The target is the LPS export ABC transporter protein LptC from Lacibacter.

Target sequence: MSNRLHHITALKKAAALIMGCFFFMACENSLDQIRQMQQQKLSVDEVKGVTSFLSQAGVVKAKLTAPYMLRYFDSVPRVEFPRSLHVDFYDDSTRIKSYLNAKKAEYYEQQGRVILRDSVVVISIDGDTLKTDELFWEQNLHKLYTTRDVEIRQRTKTIFGKGFESDEQLKNFKLDSITGILLVGASKFAGN

Starting minibinder sequence: MELRLPPDSENPNPLEDGEKTTLEIKEDKENDKFYLFIKDEDGTNIELNVKAEDFRKALKEAQ

Folding the sequences together gives this model.
Amino acid sequence: MSNRLHHITALKKAAALIMGCFFFMACENSLDQIRQMQQQKLSVDEVKGVTSFLSQAGVVKAKLTAPYMLRYFDSVPRVEFPRSLHVDFYDDSTRIKSYLNAKKAEYYEQQGRVILRDSVVVISIDGDTLKTDELFWEQNLHKLYTTRDVEIRQRTKTIFGKGFESDEQLKNFKLDSITGILLVGASKFAGN
Amino acid sequence: MELRLPPDSENPNPLEDGEKTTLEIKEDKENDKFYLFIKDEDGTNIELNVKAEDFRKALKEAQ
């Protein structure tokens, strides 16, 4: 009993310590702040081949990938992706419902906010495509938006406008000001 | 295209493949706008905001 329980207790004690630390987060808030500051200073400023997952309630909501990442620990803590960012957005069944590409991005982790710039493209599983120069992703709101010009291409039409807002899957979107609609699926290139 | 006015704000008529396009129009007089709520054939929900002046002009030109 005691020897085998000692080994099992040691493993359970390590797991219980980890779980106990989670339960007593409020007691260690100031220590966590100091440790986070030290870990920020110990982190590399540059990371290559980055893969990161966003999860909520144990369910993966997004997968971020980039060839190059810069982390800043100074007065404006942020992450930059100066050599493109790719994001896969998942539905509740962990299936990819849309993805996003941009040539540059800034990520403010504390705010859960990503700013995507330069040739921003979002493509849904249905083939709907959003193009714009700047897009904001609010992770906690599951929302994509911009105040800039957008082009939304669908199977039968292309919509041009300003002031775009949608879910991460492009299944519900809003345009505050439309500037044009072009019907595509009803015409033929040669015989229209 | 088929015009529908759903009883709720959500998909009151859940459709299978080949859903019909539906349109709901609301006027917001306080902001001088019309809102066009479209559910396309793929089930995508689209809201388009149009200035009331532009919408009324388009209706007159369609007569």
């Amino acid at each position: 009993m005691s020897n085998r329980l000692h080994h099992i207790t040691a493993l359970k004690k390590a797991a219980a310590l980890i779980m106990g630390c989670f339960f007593f987060m409020a007691c260690e808030n100031s220590l966590d702040q100091i440790r986070q500051m030290q870990q920020q200073k110990l982190s590399v400023d540059e990371v290559k081949g980055v893969t990161s997952f966003l999860s909520q309630a144990g369910v993966v909501k997004a997968k971020l990938t980039a060839p190059y990442m810069l982390r800043y620990f100074d007065s404006v803590p942020r992450v930059e992706f100066p050599r493109s960012l790719h994001v896969d957005f998942y539905d509740d069944s962990t299936r990819i419902k849309s993805y996003l590409n941009a040539k540059k991005a800034e990520y403010y982790e504390q705010q859960g906010r990503v700013i995507l710039r330069d040739s921003v493209v979002v493509i849904s599983i249905d083939g709907d495509t959003l193009k714009t120069d700047e897009l904001f992703w609010e992770q906690n709101l599951h929302k994509l938006y911009t105040t800039r010009d957008v082009e939304i291409r669908q199977r039968t039409k292309t919509i041009f406008g300003k002031g775009f807002e949608s879910d991460e899957q492009l299944k519900n979107f809003k345009l505050d000001s439309i500037t044009g609609i072009l019907l595509v699926g009803a015409s033929k290139f040669a015989g229209n | 295209m088929e015009l529908r006015l759903p009883p709720d704000s959500e998909n009151p008529n859940p459709l299978e493949d080949g859903e019909k396009t539906t349109l709901e129009i609301k006027e917001d007089k306080e902001n001088d706008k019309f809102y066009l709520f479209i559910k396309d054939e793929d089930g995508t929900n689209i809201e388009l905001n149009v200035k009331a002046e532009d919408f009324r002009k388009a209706l007159k030109e369609a007569q």

All structures and outcomes here are computed rather than measured, with effects on binding inferred from the interfaces of predicted complexes.

Binder Ile46, in the fourth strand, rests against target Phe173. What happens on mutating Ile46 to Ser?

Prediction: The modelled interface improves, and this mutant becomes the template, the design that receives the next mutation. Serine still touches Phe173, but the binder shifts. Its Asp40 gains a salt bridge to target Lys157 and its Asp42 meets target Asp126, while its Thr44 loses a hydrogen bond to target Lys171. The smaller side chain may allow this repositioning.

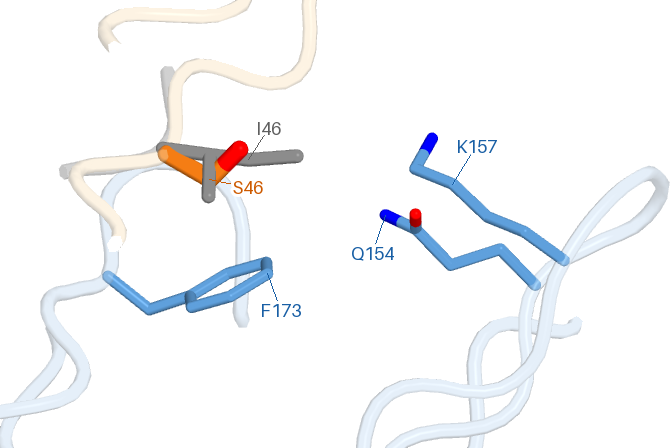
Ile46 to Ser, with the old side chain gray, the new one orange, and target Gln154, Lys157 and Phe173 blue. Throughout, dashed lines are the polar contacts of just the one model drawn; only those that persist from model to model count as bonds in the text.

Binder Asn45 pairs its backbone with target Lys171 and Phe173 and hydrogen-bonds to target Asn172. How does Asn45 to Ser fare?

Prediction: The modelled interface deteriorates sharply, and the template stands. No reliable binding arrangement emerges. Serine may be too short to reach Asn172.

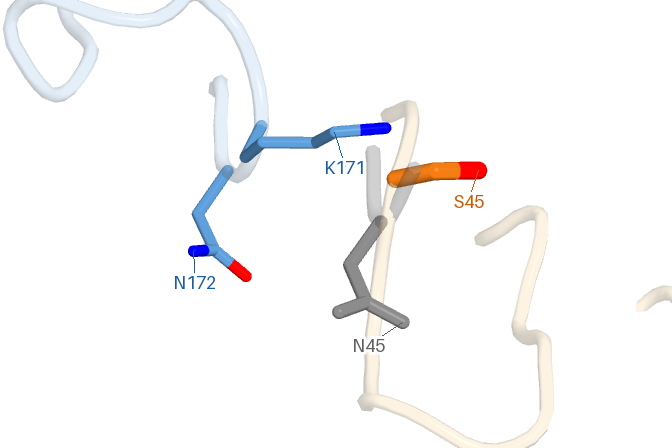
Asn45 to Ser, overlaid on the template's pose, beside target Lys171 and Asn172.

Binder Leu48, on the same strand, nestles among target Ile159, Leu175 and Ile178. What follows from Leu48 to Gln?

Prediction: A large deterioration of the modelled interface leaves the binder's placement uncertain, so leucine stays. Burying a polar amide among these hydrophobic side chains is probably costly.

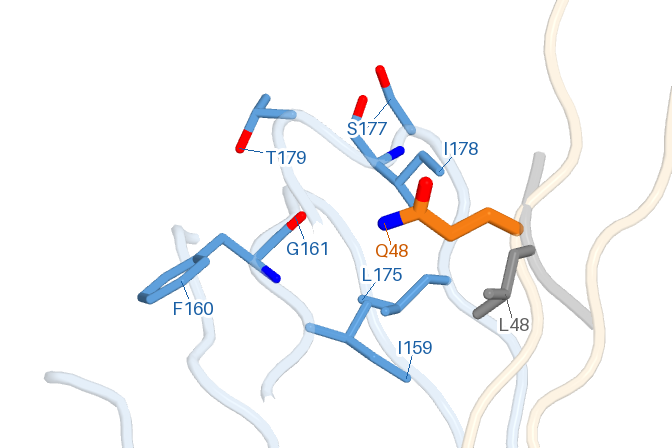
Leu48 to Gln, overlaid on the template's pose, among target Ile159, Leu175 and Ile178.

Also in the fourth strand, binder Thr44 touches target Lys171 and Phe173, while binder Asn49 contacts target Asp176 and makes backbone hydrogen bonds with target Leu175 and Ile178. What if Thr44 to Asn accompanies Asn49 to Ser?

Prediction: The modelled interface deteriorates greatly, and neither mutation is kept. The complex is too uncertain to show new contacts, and the two effects cannot be separated.

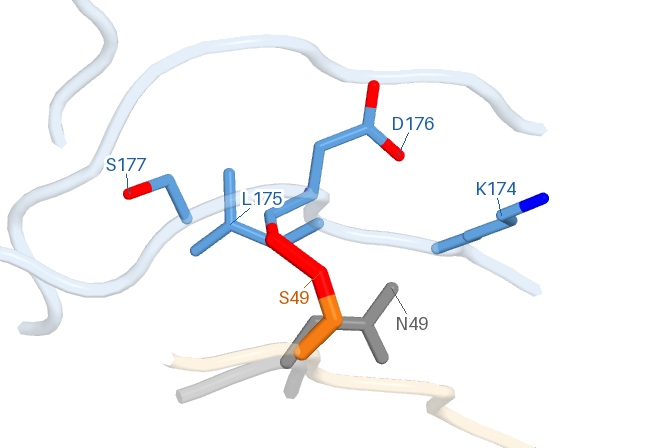
Asn49 to Ser near target Lys174, Leu175, Asp176 and Ser177.

Binder Asp42, in a loop, touches target Asp126 and lies near the similarly negative Asp128. Binder Glu47 leans on target Lys174, its strand backbone paired with target Phe173 and Leu175. How do Asp42 to Gln and Glu47 to Phe fare together?

Prediction: The pair is set aside because the modelled interface deteriorates severely, with no dependable pose. Losing a negative charge beside Lys174 might outweigh any relief of repulsion at position 42, though this mutant isolates neither effect.

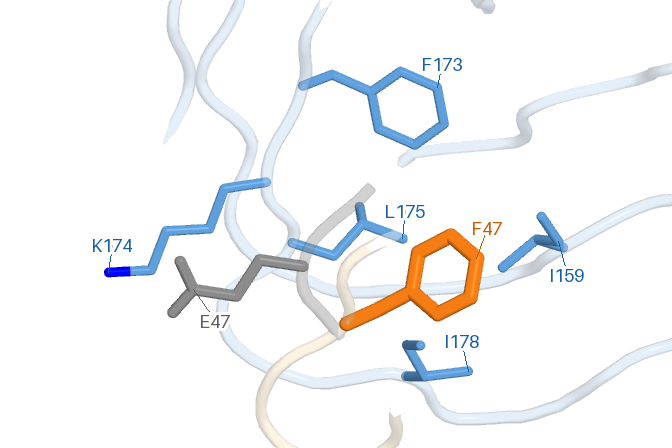
Glu47 to Phe near target Phe173, Lys174 and Leu175.

What about Glu47 to Leu alone, replacing the binder side chain that lies against target Lys174?

Prediction: Again the modelled interface deteriorates greatly, and the binder cannot be placed with confidence. Glutamate stays. Both mutants with a hydrophobic residue here fare poorly, suggesting that an acidic or polar neighbour suits the lysine.

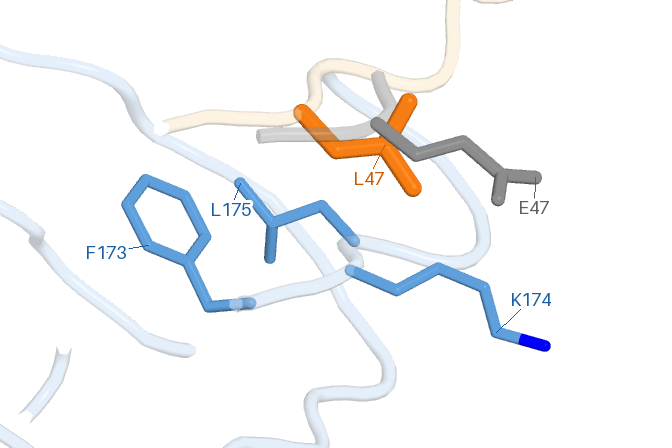
Glu47 to Leu, overlaid on the template's pose, beside target Phe173, Lys174 and Leu175.

Binder Lys33, in the third strand, grazes target Asp176, and binder Thr44 sits against target Lys171 and Phe173. What do Lys33 to Arg and Thr44 to Ser do together?

Prediction: The modelled interface deteriorates markedly, giving no convincing complex, and both are dropped. Threonine's methyl group may help packing or strand shape, but each replacement of Thr44 comes with another mutation, so this is tentative.

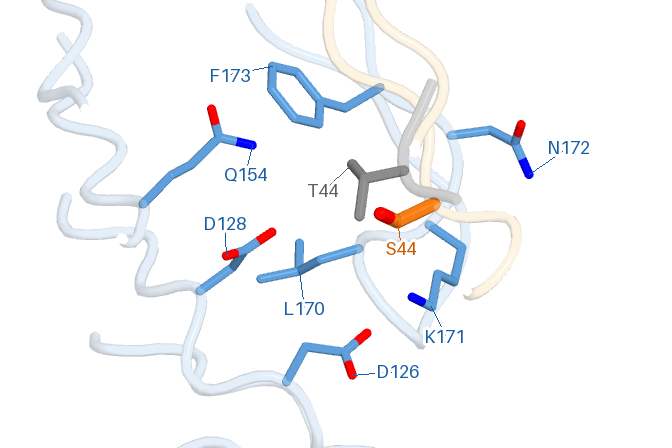
Thr44 to Ser, overlaid on the template's pose, near target Lys171, Asn172 and Phe173.

Binder Asn49 lies against target Asp176, its backbone bonded to target Leu175 and Ile178. What is the effect of Asn49 to Thr?

Prediction: Asparagine is retained, as the modelled interface deteriorates steeply and no trustworthy pose remains. Threonine generally suits strands, so the loss may reflect a need for the reach and hydrogen bonding of asparagine's amide.

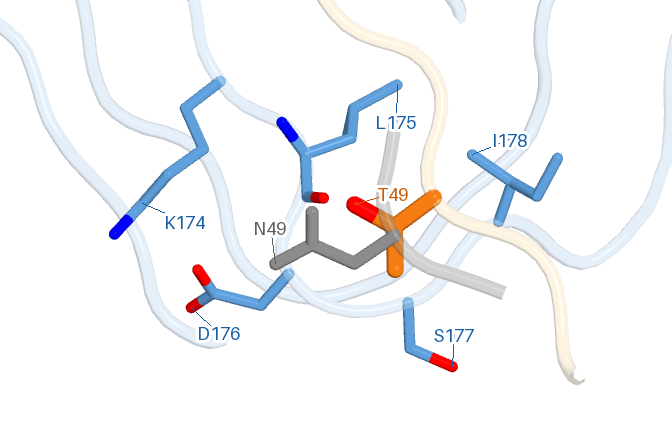
Asn49 to Thr, overlaid on the template's pose, near target Leu175, Asp176 and Ile178.

Binder Glu10, in a loop, and Asp54, in the helix, make no consistent contact with the target. What comes of Glu10 to Lys with Asp54 to His?

Prediction: The modelled interface improves greatly, and both mutations join Ser46 in the template. Neither new residue steadily touches the target, yet the pose shifts. Binder Met1 now packs and pairs its backbone with target Val184, and binder Glu2 meets target Ile181. Reduced negative charge might favor this arrangement, but local contacts do not explain it, and neither mutation can be credited alone.

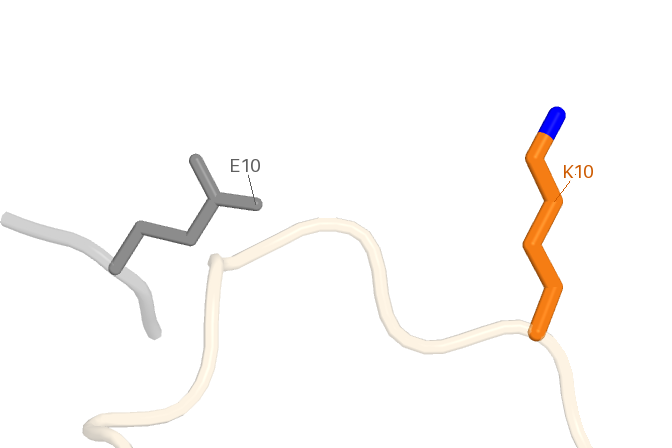
Glu10 to Lys, with the earlier binder overlaid on the new pose and no target residue near enough to draw.

Binder Leu48 contacts target Ile159, Leu175 and Ile178, while binder Asn49 now hydrogen-bonds to target Asp176 and Ser177 alongside its backbone pairing. How does Leu48 to Met with Asn49 to Tyr turn out?

Prediction: The modelled interface deteriorates heavily, leaving the template unchanged. With no credible pose to inspect, the cause is uncertain. Tyrosine may disrupt asparagine's polar network, and flexible methionine may fit the hydrophobic patch less well.

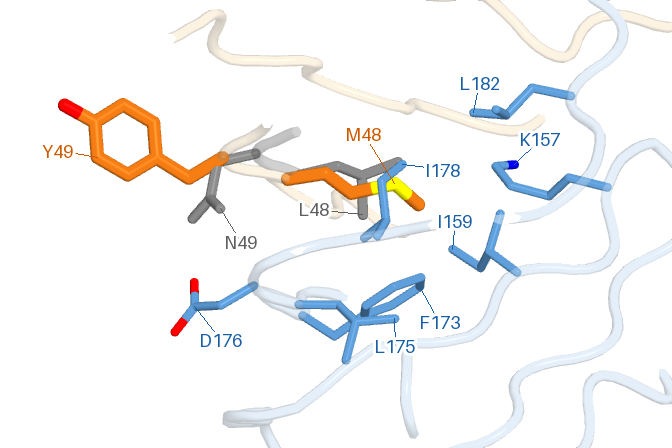
Leu48 to Met and Asn49 to Tyr, overlaid on the template's pose, near target Ile159, Leu175, Asp176 and Ile178.

Binder Arg4, in the first strand, lies along target Ile181. What does Arg4 to His change?

Prediction: The modelled interface deteriorates, so arginine stays. Histidine still touches Ile181, but binder Asp42 loses contact with target Asp126. Arginine's long aliphatic stem may suit the isoleucine better than a compact ring does.

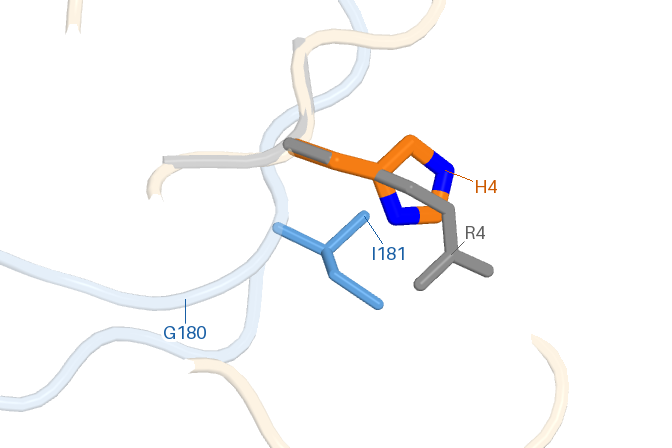
Arg4 to His beside target Gly180 and Ile181.

From a loop, binder Leu15 reaches target Thr156, Lys157, Ile181 and Leu183. How does Leu15 to Met compare?

Prediction: There is a large deterioration in the modelled interface, and leucine is kept. Methionine only brushes target Arg155, and binder Thr21 loses its packing with target Val184 and its backbone bond to target Gly185. Leucine's branched shape probably anchors the loop.

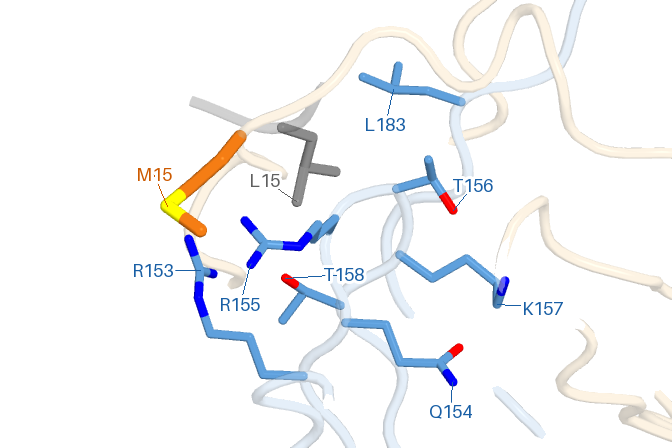
Leu15 to Met near target Arg155, Thr156, Lys157 and Leu183.

Binder Asp42 still touches target Asp126, close to target Asp128. What happens when Asp42 to Arg reverses its charge?

Prediction: The modelled interface deteriorates sharply, and the template keeps aspartate. Arginine touches Asp126, forms a salt bridge with Asp128 and makes a backbone hydrogen bond to target Lys171. The binder shifts, its Glu41 forming a salt bridge with target Arg155 and its Asn45 packing against target Asn172. However, binder Met1 and Glu2 lose their hold on target Val184 and Ile181, which likely outweighs the gains.

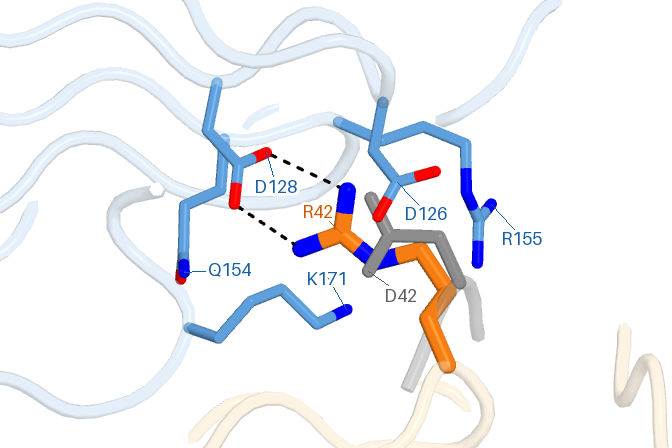
Asp42 to Arg near target Asp126, Asp128, Arg155 and Lys171.

Binder Gly43, at the start of the fourth strand, makes only glancing contact with target Lys171. What results from Gly43 to Gln?

Prediction: The modelled interface deteriorates severely, with no well-defined complex, so glycine remains. Its slight contact explains little. Perhaps the entry to the strand needs glycine's backbone freedom or lacks room for a side chain.

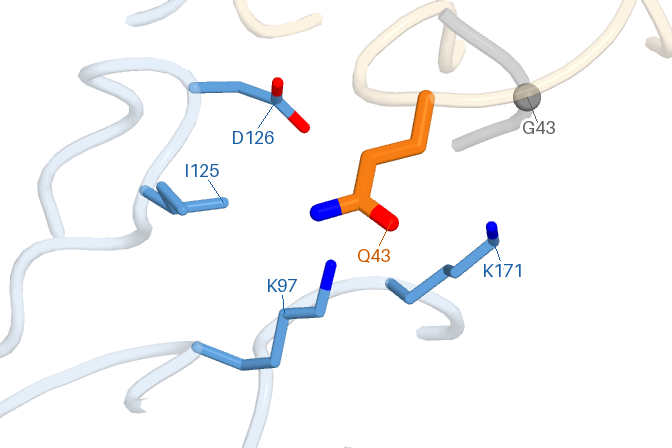
Gly43 to Gln, overlaid on the template's pose, near target Lys97, Ile125, Asp126 and Lys171.

In the first strand, binder Leu3 packs and pairs its backbone with target Leu182. In the fourth, binder Ser46 touches target Phe173. What about Leu3 to Met plus Ser46 to Val?

Prediction: Neither is carried forward, because the modelled interface deteriorates greatly and the pose becomes unreliable. Valine restores branching like that of the less favorable Ile46, but the change at Leu3 could also be responsible.

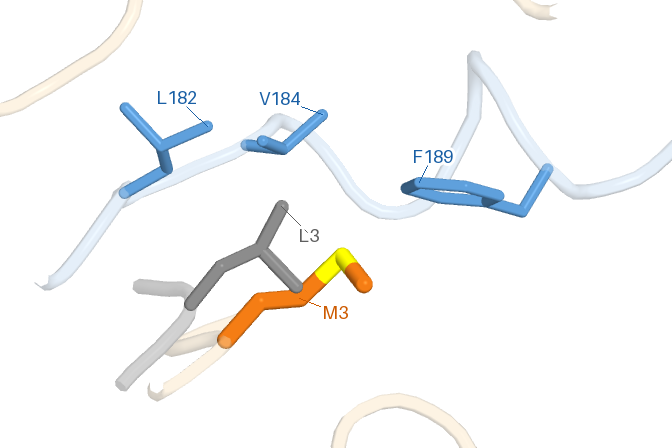
Leu3 to Met beside target Leu182, Val184 and Phe189.

Binder Glu19, in a loop, skims target Gly185. Where does Glu19 to His lead?

Prediction: The modelled interface deteriorates, and glutamate stays. Histidine lightly touches target Gly185 and Lys188, while binder Leu5 loses contact with target Leu182 and binder Asp42 with target Asp126. The faint local contacts do not explain these losses.

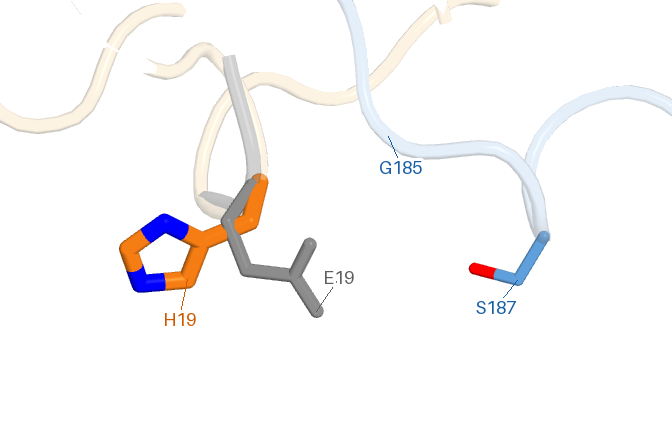
Glu19 to His near target Gly185 and Ser187.

The best design of the series carries Glu10 to Lys, Ile46 to Ser and Asp54 to His. Its interface is confidently predicted and ranks far above that of the start.

Final sequence: MELRLPPDSKNPNPLEDGEKTTLEIKEDKENDKFYLFIKDEDGTNSELNVKAEHFRKALKEAQ

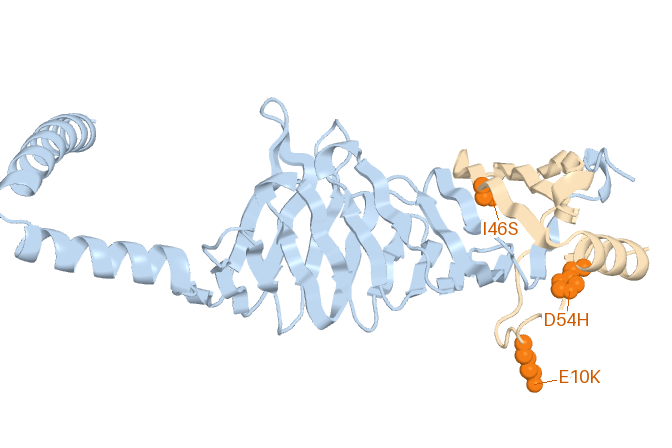
The whole final complex, with the target pale blue, the binder pale orange and side chains that differ from the start as orange spheres.

The predictions favor a binder that pairs backbones with two stretches of LptC. Binder residues 45 to 49 run along target Lys171 to Ile178, and binder residues 1 to 5 along target Gly180 to Val184. In the fourth strand, the preferred side chains are hydrogen-bonding amides at Asn45 and Asn49, a small Ser46 against target Phe173, an acidic Glu47 beside target Lys174, and a hydrophobic Leu48 among target Ile159, Leu175 and Ile178. Elsewhere on the binder, they favor a branched Leu15, a long Arg4, glycine at 43, and Lys10 with His54 as a pair.

The predictions argue against a polar residue at binder position 48, a hydrophobic one at 47, and even mild substitutions at 15, 45 and 49. They also disfavor arginine at 42, where a new salt bridge comes with the loss of contacts at the binder's N-terminus.